Designing a helical minibinder against an HPr domain

The target was an HPr domain-containing protein, represented here by a sequence that may cover just one domain of it.

Target sequence: MEKIEVTVNNDTGIHSRPADFFVRTCKLYKSNITLFYGEKSANAKNILQVILLNICKGETICITADGEDEKEALIDLKQLVESDFKKVNALVII

The binding site had a hydrophobic patch, formed by the helical residues I47, L48, I51 and L52, and a more polar region made up of T12, H15, S16, R17 and D20. The loop residues N46, N54 and C56 flanked the patch.

The starting binder was a helical protein of 82 residues: DEEEEEEEEEEAGGATRKARRLLREFKRILKKMRKRMSREDYRELIRIFFRELREEAAEGEFDENFEELVSEEEAEIEEEED

Backbone model:
Amino acid sequence: MEKIEVTVNNDTGIHSRPADFFVRTCKLYKSNITLFYGEKSANAKNILQVILLNICKGETICITADGEDEKEALIDLKQLVESDFKKVNALVII
Amino acid sequence: DEEEEEEEEEEAGGATRKARRLLREFKRILKKMRKRMSREDYRELIRIFFRELREEAAEGEFDENFEELVSEEEAEIEEEED
């Protein structure tokens, strides 16, 4: 299991297109990925759960990945969030 | 009429009750995000939510009241967008 903490700085937070990119990026990996925000958590591969976390600009979140590709998953997700959802894995864009 | 509307018993199915709760939370989120995202992103958020909501219902118990509720709420939300 690997874990990172990142701060969300894009204007919309993790909603709509950023949430779609996030969840689709998670789906590229076999690891179980969990998103923690305060006392709430979500299966990062379930976009309803992610949207309902209501993660807004300025919030710090924790992402865990547990599986054979856990490190690669977190590297991609860290880059995605820190780039304000602009550096998206090429496999997600199509 | 003196009798209570017992139609709510038709909504007692798990999917309908869950859908009603999720829609309430989602509407609160939409209200907060309406001015924080582009029109395209706002519309996309709505489409994603209802698509996924229906997919969850299909995996569980399918309920006629669920589809009626979801269709009505989707139309109302889309109308507010315009």
């Amino acid at each position: 299991m690997e874990k990172i903490e990142v701060t969300v700085n894009n204007d919309t937070g993790i909603h709509s297109r950023p949430a779609d990119f996030f969840v689709r990026t998670c789906k590229l990996y076999k690891s179980n990925i969990t998103l923690f925000y305060g006392e709430k958590s979500a299966n990062a591969k379930n976009i309803l759960q992610v949207i309902l976390l209501n993660i807004c600009k300025g919030e710090t979140i924790c992402i865990t990945a547990d599986g054979e590709d856990e490190k690669e998953a977190l590297i991609d997700l860290k880059q995605l969030v820190e780039s304000d959802f602009k550096k998206v894995n090429a496999l997600v864009i199509i | 009429d003196e009798e209570e509307e017992e139609e709510e018993e038709e909504e007692a199915g798990g999917a309908t009750r869950k859908a009603r709760r999720l829609l309430r939370e989602f509407k609160r989120i939409l209200k907060k995000m309406r001015k924080r995202m582009s029109r395209e992103d706002y519309r996309e958020l709505i489409r994603i939510f209802f698509r996924e909501l229906r997919e969850e219902a299909a995996e569980g118990e399918f309920d006629e009241n669920f589809e009626e509720l979801v269709s009505e709420e989707e139309a109302e939300i889309e109308e507010e967008e315009d």

Its first helix laid L22, F26 and I29 against the target around I51 and L52, with M33 reaching target H15. Its second helix brought L45, I48, F49, E52 and E56 to the hydrophobic patch, while D41 met target S16 and R17. All structures and outcomes described here were computed predictions, with no binding measurements behind them. Each mutant was made from, and compared with, the best design so far, called the reference.

The L45K mutant came out far behind the starting design in the prediction. Binder L45, in the second helix, had rested against target S16 and I51, and with lysine there the binder could no longer be placed reliably. The likely difficulty was that a long, charged side chain had to give up water to lie beside an isoleucine.

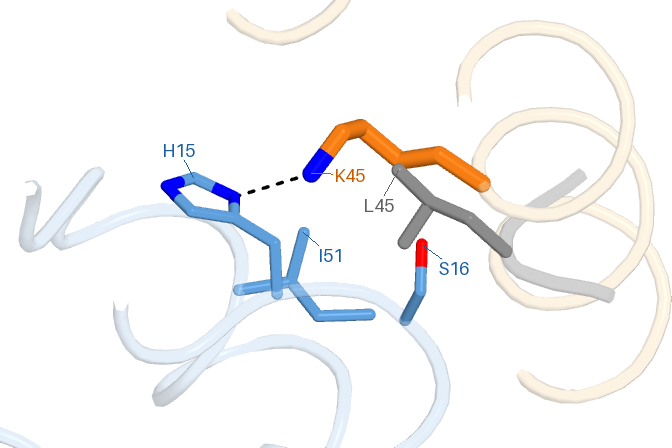
The L45K edit is shown with the old side chain in gray, the new one in orange, and target H15, S16 and I51 in blue. Only one of the repeated predictions is pictured each time, with dashes for its possible hydrogen bonds; the text follows the consensus of the predictions, so the two can differ.

Together, Y42Q, E52D and L53S were predicted to impair binding severely. Of these second-helix residues, E52 had lain against target I47 and L48, L53 had only grazed L48, and Y42 had made no lasting target contact. The mutant had no well-defined binding position. Smaller, polar side chains may have covered the patch less well or weakened the helix, but the loss could not be assigned to any one edit.

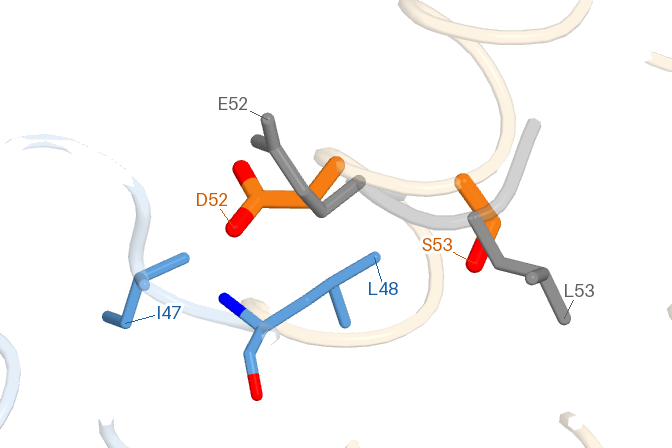
E52D and L53S are shown near target I47 and L48, with the mutant laid onto the earlier design's pose.

D1S left predicted binding about the same. Neither aspartate nor serine at the binder's amino terminus made steady contact with the target, so removing this charge had no evident bearing on the interface. The starting design remained the reference.

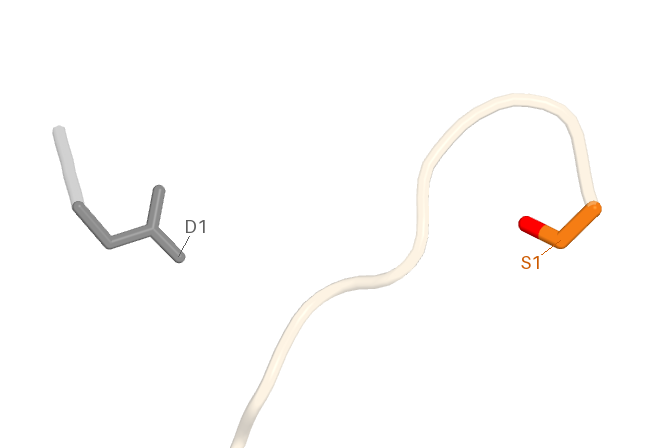
D1S is shown with the old binder laid onto the new pose and no target residue close enough to draw.

With F49E, the binder fell far behind in the prediction. F49 had projected from the second helix onto target L48, and the glutamate mutant yielded no dependable model of the complex. A phenyl ring can shield a leucine from water, whereas a carboxylate is costly to bury against one, which probably accounted for the loss.

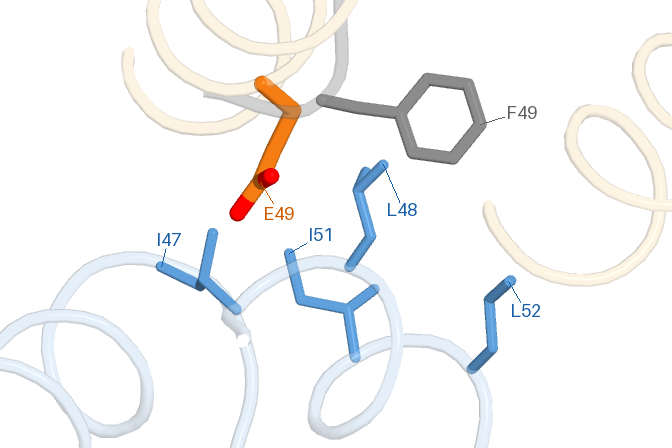
F49E is shown beside target I47, L48, I51 and L52, with the mutant laid onto the earlier design's pose.

The mutant carrying E25R, L45N and S71N came out about level with the reference in the prediction. In the first helix, R25 leaned on target L52, which E25 had scarcely reached. N45 gave up the leucine's contact with target I51 but stayed against S16 and hydrogen-bonded to its backbone. Position 71, in the third helix, remained out of contact. Elsewhere, binder F49 reached target L52, and binder R51 formed a salt bridge with target D20. Position 45 could therefore accept a small, neutral polar residue, at least in this company, perhaps because new contacts offset the lost packing. These edits were not kept.

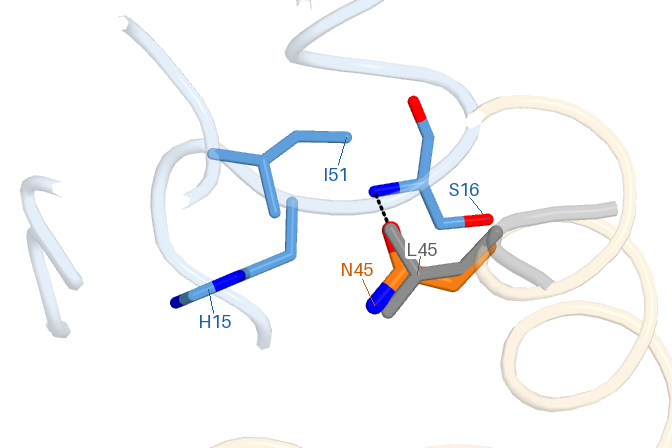
L45N is shown with target H15, S16 and I51.

Combining F26M, E52Y and E56M was predicted to impair binding. In the reference, F26 had touched target I51, E52 had met I47 and L48, and E56 had lain against L48 while hydrogen-bonding to N46. The mutant's position on the target was uncertain, leaving the separate effects unresolved. Exchanging two glutamates for more hydrophobic residues beside a hydrophobic patch was evidently no guarantee of improvement.

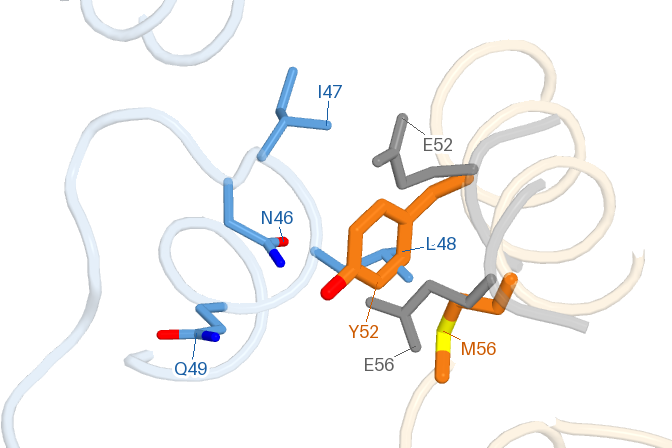
E52Y and E56M are shown near target N46, I47, L48 and Q49, with the mutant laid onto the earlier design's pose.

R36S made no appreciable difference to the prediction. R36, at the end of the first helix, had brushed target T12 and C56, while serine made no steady contact. Binder L53 meanwhile settled against target L48. The arginine appeared to contribute little in this design, and the reference was unchanged.

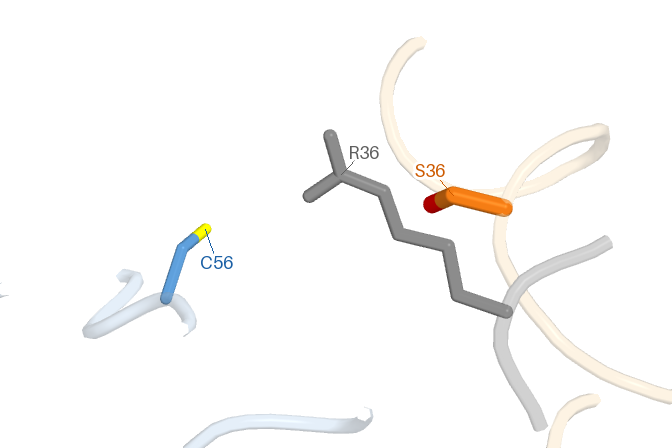
R36S is shown beside target C56.

On its own, E52D was predicted to bind about as well as the reference. The shorter acid still lay against target I47 and L48, and binder L53 gained contact with L48. This suggested that the earlier loss with Y42Q, E52D and L53S had arisen from one or both of the other edits, or from the combination. E52D was not retained.

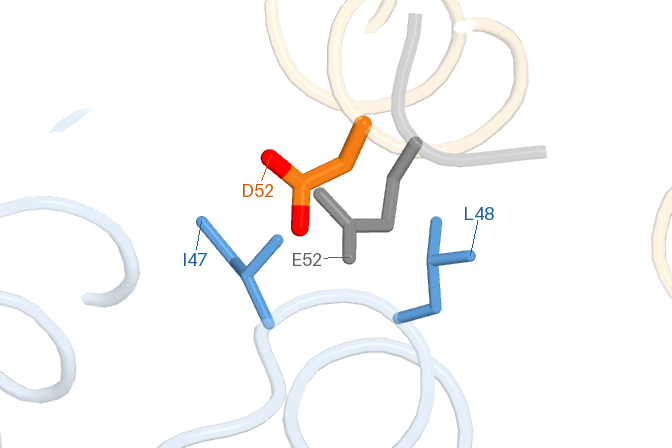
E52D is shown with target I47 and L48.

The F26G mutant came out behind in the prediction. Glycine removed the ring that had rested on target I51, and no reliable binding arrangement emerged. The edit probably left a gap at the interface, and the flexibility of glycine may also have loosened the first helix.

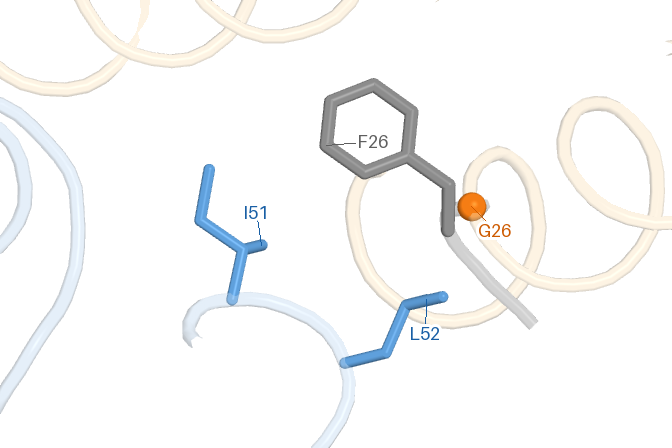
F26G is shown with target I51 and L52.

The E52G mutant came out far ahead in the prediction. Glutamate had pressed against target I47 and L48, whereas glycine hardly touched them. Neighboring residues gained contacts instead: binder F49 extended onto target I51 and L52, and binder R51 paired with target D20.

A plausible explanation was that an acidic side chain had been holding the second helix away from a nonpolar surface, and that removing it allowed a closer fit. This agreed with the neutral result for aspartate, which kept the charge, and with the loss in the mutant containing the bulky tyrosine, although other edits were present there. The effects of size and charge were not separated. The E52G mutant became the reference.

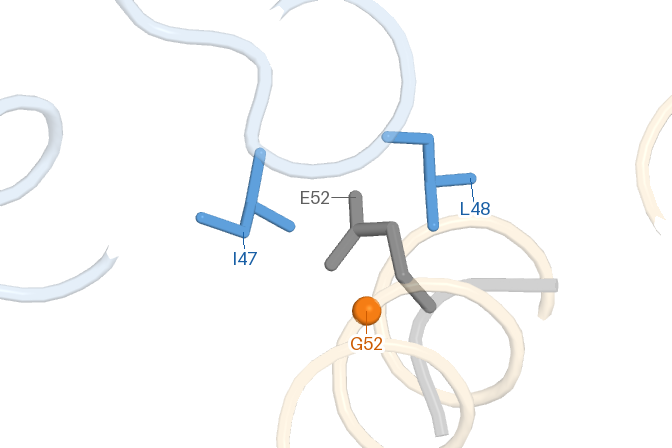
E52G is shown with target I47 and L48.

On this background, F26Q was predicted to impair binding greatly. Where phenylalanine had sat against target I51, glutamine only skimmed I51 and L52, and binder F49 lost its contact with target L52. A new backbone hydrogen bond between binder L45 and target S16 did not compensate. As with glycine, the result pointed to a need for a large nonpolar surface at position 26.

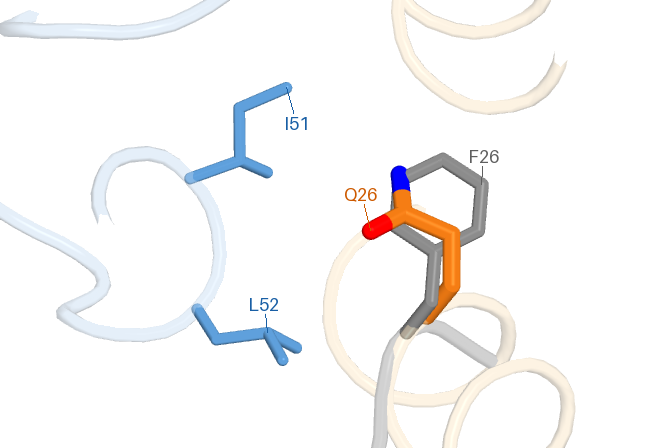
F26Q is shown with target I51 and L52.

The combination of E25Q, K32Q and F50M left the prediction essentially unchanged. Q25 remained at the fringe of target L52, and position 50 made no steady target contact with either side chain. Q32, in the first helix, formed a hydrogen bond to target N54 that lysine had not made, and binder L45 gained a backbone hydrogen bond with target S16. Such bonds may have yielded little because they replaced bonds to water. None of the edits was carried forward from this mutant.

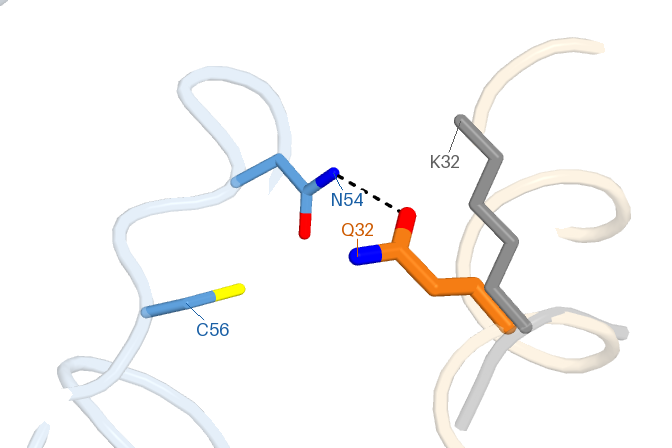
K32Q is shown with target N54 and C56.

The combination of D1S, E25Q and L45T was predicted to improve binding. S1 stayed clear of the target, while Q25 now rested on target L52. L45 had contacted target H15, S16 and I51, and threonine kept the I51 contact while hydrogen-bonding to the S16 backbone. Nearby, binder M37 shifted from target T12 to H15, and binder D41 exchanged its backbone hydrogen bond with S16 for other hydrogen bonds to target T12 and S16.

Threonine, with a methyl group and a hydroxyl, seemed suited to this boundary between nonpolar and polar surfaces. Leucine had supplied the I51 contact and asparagine the side-chain hydrogen bond, but threonine offered both without the charge of lysine. D1S and E25Q had also appeared in mutants with no predicted gain, making L45T a plausible contributor, though it was never tested alone. All three edits joined E52G in the new reference.

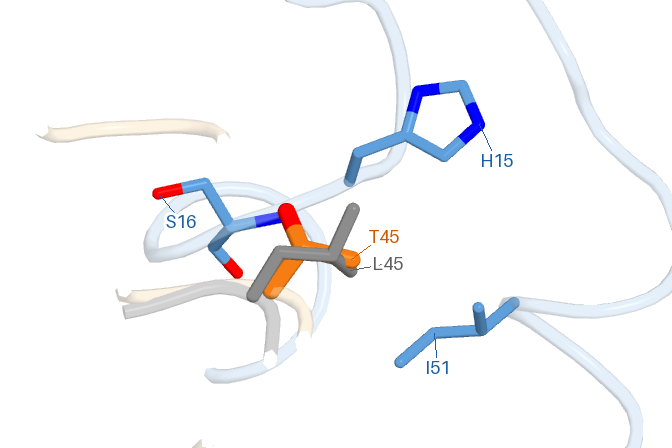
L45T is shown with target H15, S16 and I51.

I29V came out roughly even with this reference in the prediction. Valine preserved the contacts that isoleucine had made from the first helix to target L52 and N54, so the extra carbon seemed dispensable. The reference kept isoleucine.

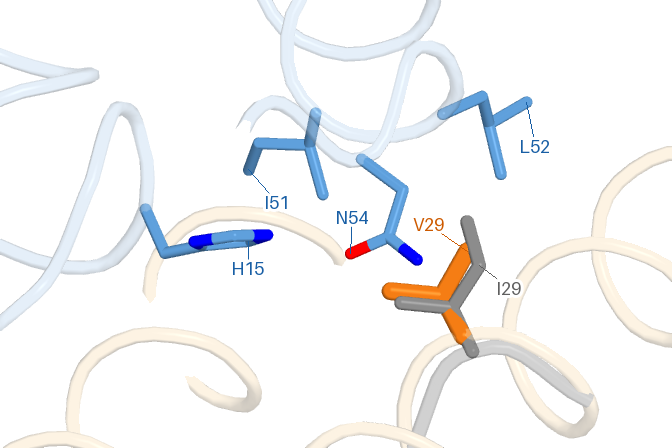
I29V is shown with target H15, I51, L52 and N54.

Predicted binding held about steady with K27R. Neither basic residue at this first-helix position engaged the target. A salt bridge between binder E40 and target R17 disappeared without evident cost, suggesting that it mattered little. The edit was not adopted.

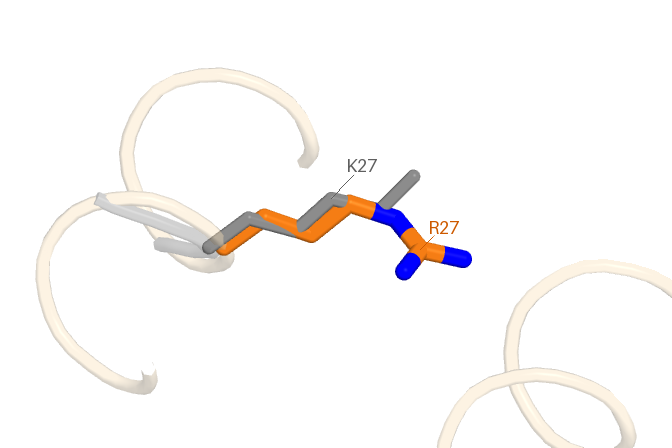
K27R is shown with no target residue close enough to draw.

F26V put the binder far behind in the prediction. Valine lost the contact with target I51 and only grazed L48. Farther along the interface, binder M37 left target H15, and binder D41 lost its hydrogen bonds to target T12 and S16. Hydrophobic character alone was apparently insufficient at position 26. Taken with the glycine and glutamine mutants, this suggested that the size and shape of the ring helped seat the whole binder.

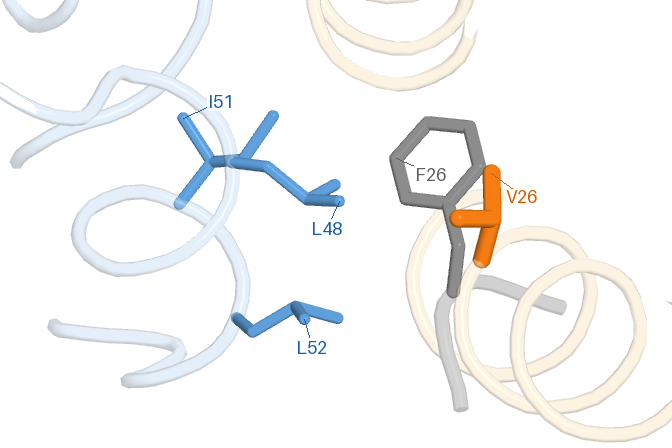
F26V is shown with target L48, I51 and L52.

M33H was predicted to impair binding. Methionine had reached from the first helix to lie against target H15, whereas histidine hydrogen-bonded to target N54 instead. A flexible, nonpolar chain against the H15 ring was probably worth more than the polar contact that replaced it.

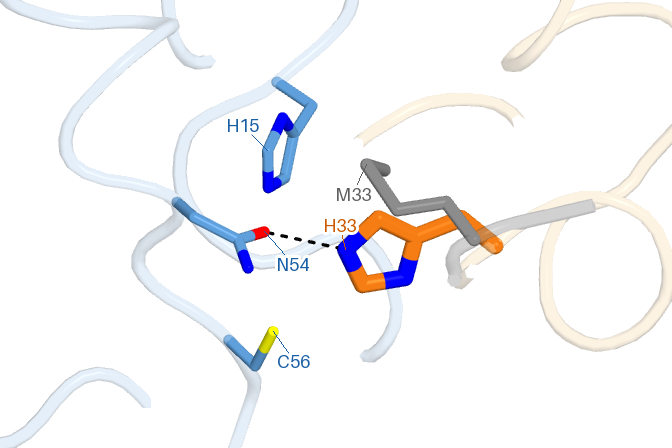
M33H is shown with target H15, N54 and C56.

The prediction placed I48Y behind the reference. Binder I48, in the second helix, had contacted target S16, D20 and I47. Tyrosine kept S16 and D20 but traded I47 for R17. Binder E44 gained a hydrogen bond to target S16, and binder E40 lost its salt bridge to target R17. Because that bridge had also vanished harmlessly with K27R, the likelier cause was a poor fit of the larger ring and the loss of nonpolar contact with I47.

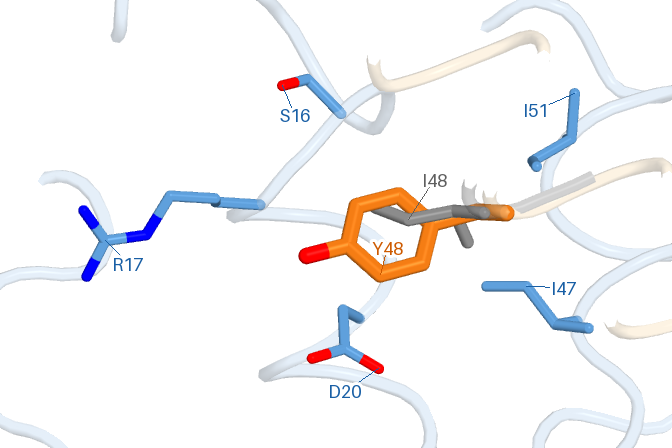
I48Y is shown with target S16, R17, D20, I47 and I51.

E78M came out ahead in the prediction. Position 78 lay in the third helix and had no steady target contact before or after the edit. Elsewhere, binder F26 gained contact with target L52, binder I29 with target I51, and binder T45 with target H15, while binder E40 and E44 both parted from target R17. The contacts did not explain how so distant an edit produced these changes, and any effect was presumably indirect. E78M was kept.

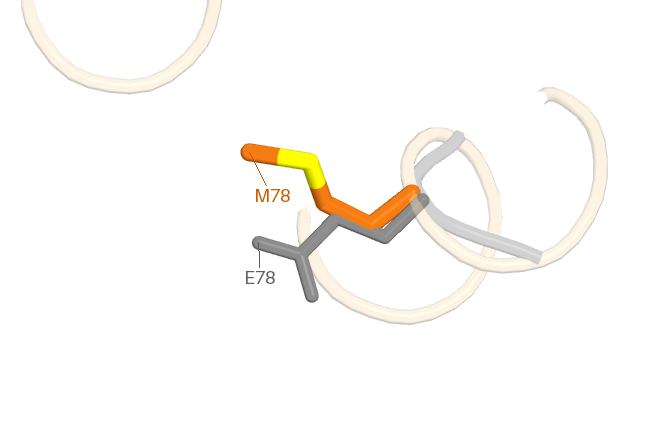
E78M is shown with no target residue close enough to draw.

The best design thus carried D1S, E25Q, L45T, E52G and E78M. It came out far ahead of the starting design in the prediction, and its interface was modelled with confidence.

Final sequence: SEEEEEEEEEEAGGATRKARRLLRQFKRILKKMRKRMSREDYRETIRIFFRGLREEAAEGEFDENFEELVSEEEAEIMEEED

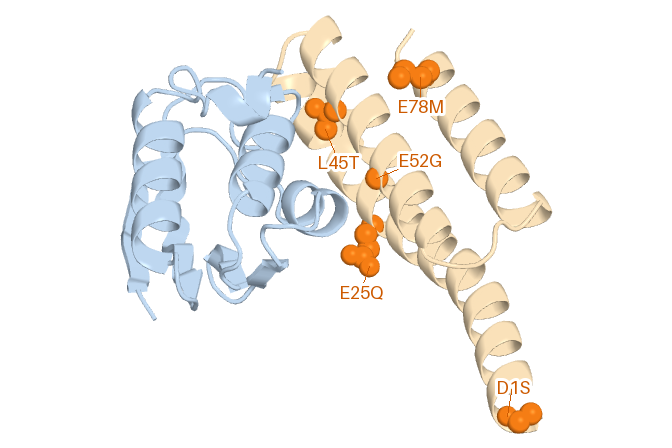
The final complex is shown with the target in pale blue, the binder in pale orange, and the side chains that differ from the start as orange spheres.

Against this target, the predictions favored close nonpolar coverage of I47, L48, I51 and L52. On the binder, that meant phenylalanine at positions 26 and 49, isoleucine over tyrosine at 48, and either isoleucine or valine at 29. At position 52 they strongly favored glycine over an acid, apparently because it let the neighboring residues reach the target. Toward the polar region, they favored methionine at 33 against target H15 and, as part of a combined change, threonine at 45 between target I51 and the S16 backbone. Binder D41, bonded to target T12 and S16, and binder R51, paired with target D20, supplied further polar contacts, although neither was tested by an edit.

The predictions disfavored lysine at position 45, glutamate at 49, and a small or polar residue at 26. Trading the packing at 33 for a hydrogen bond also fared poorly, and a mutant with an added hydrogen bond at the rim showed no gain. Polar contacts appeared most useful when the hydrophobic contacts beside them stayed intact.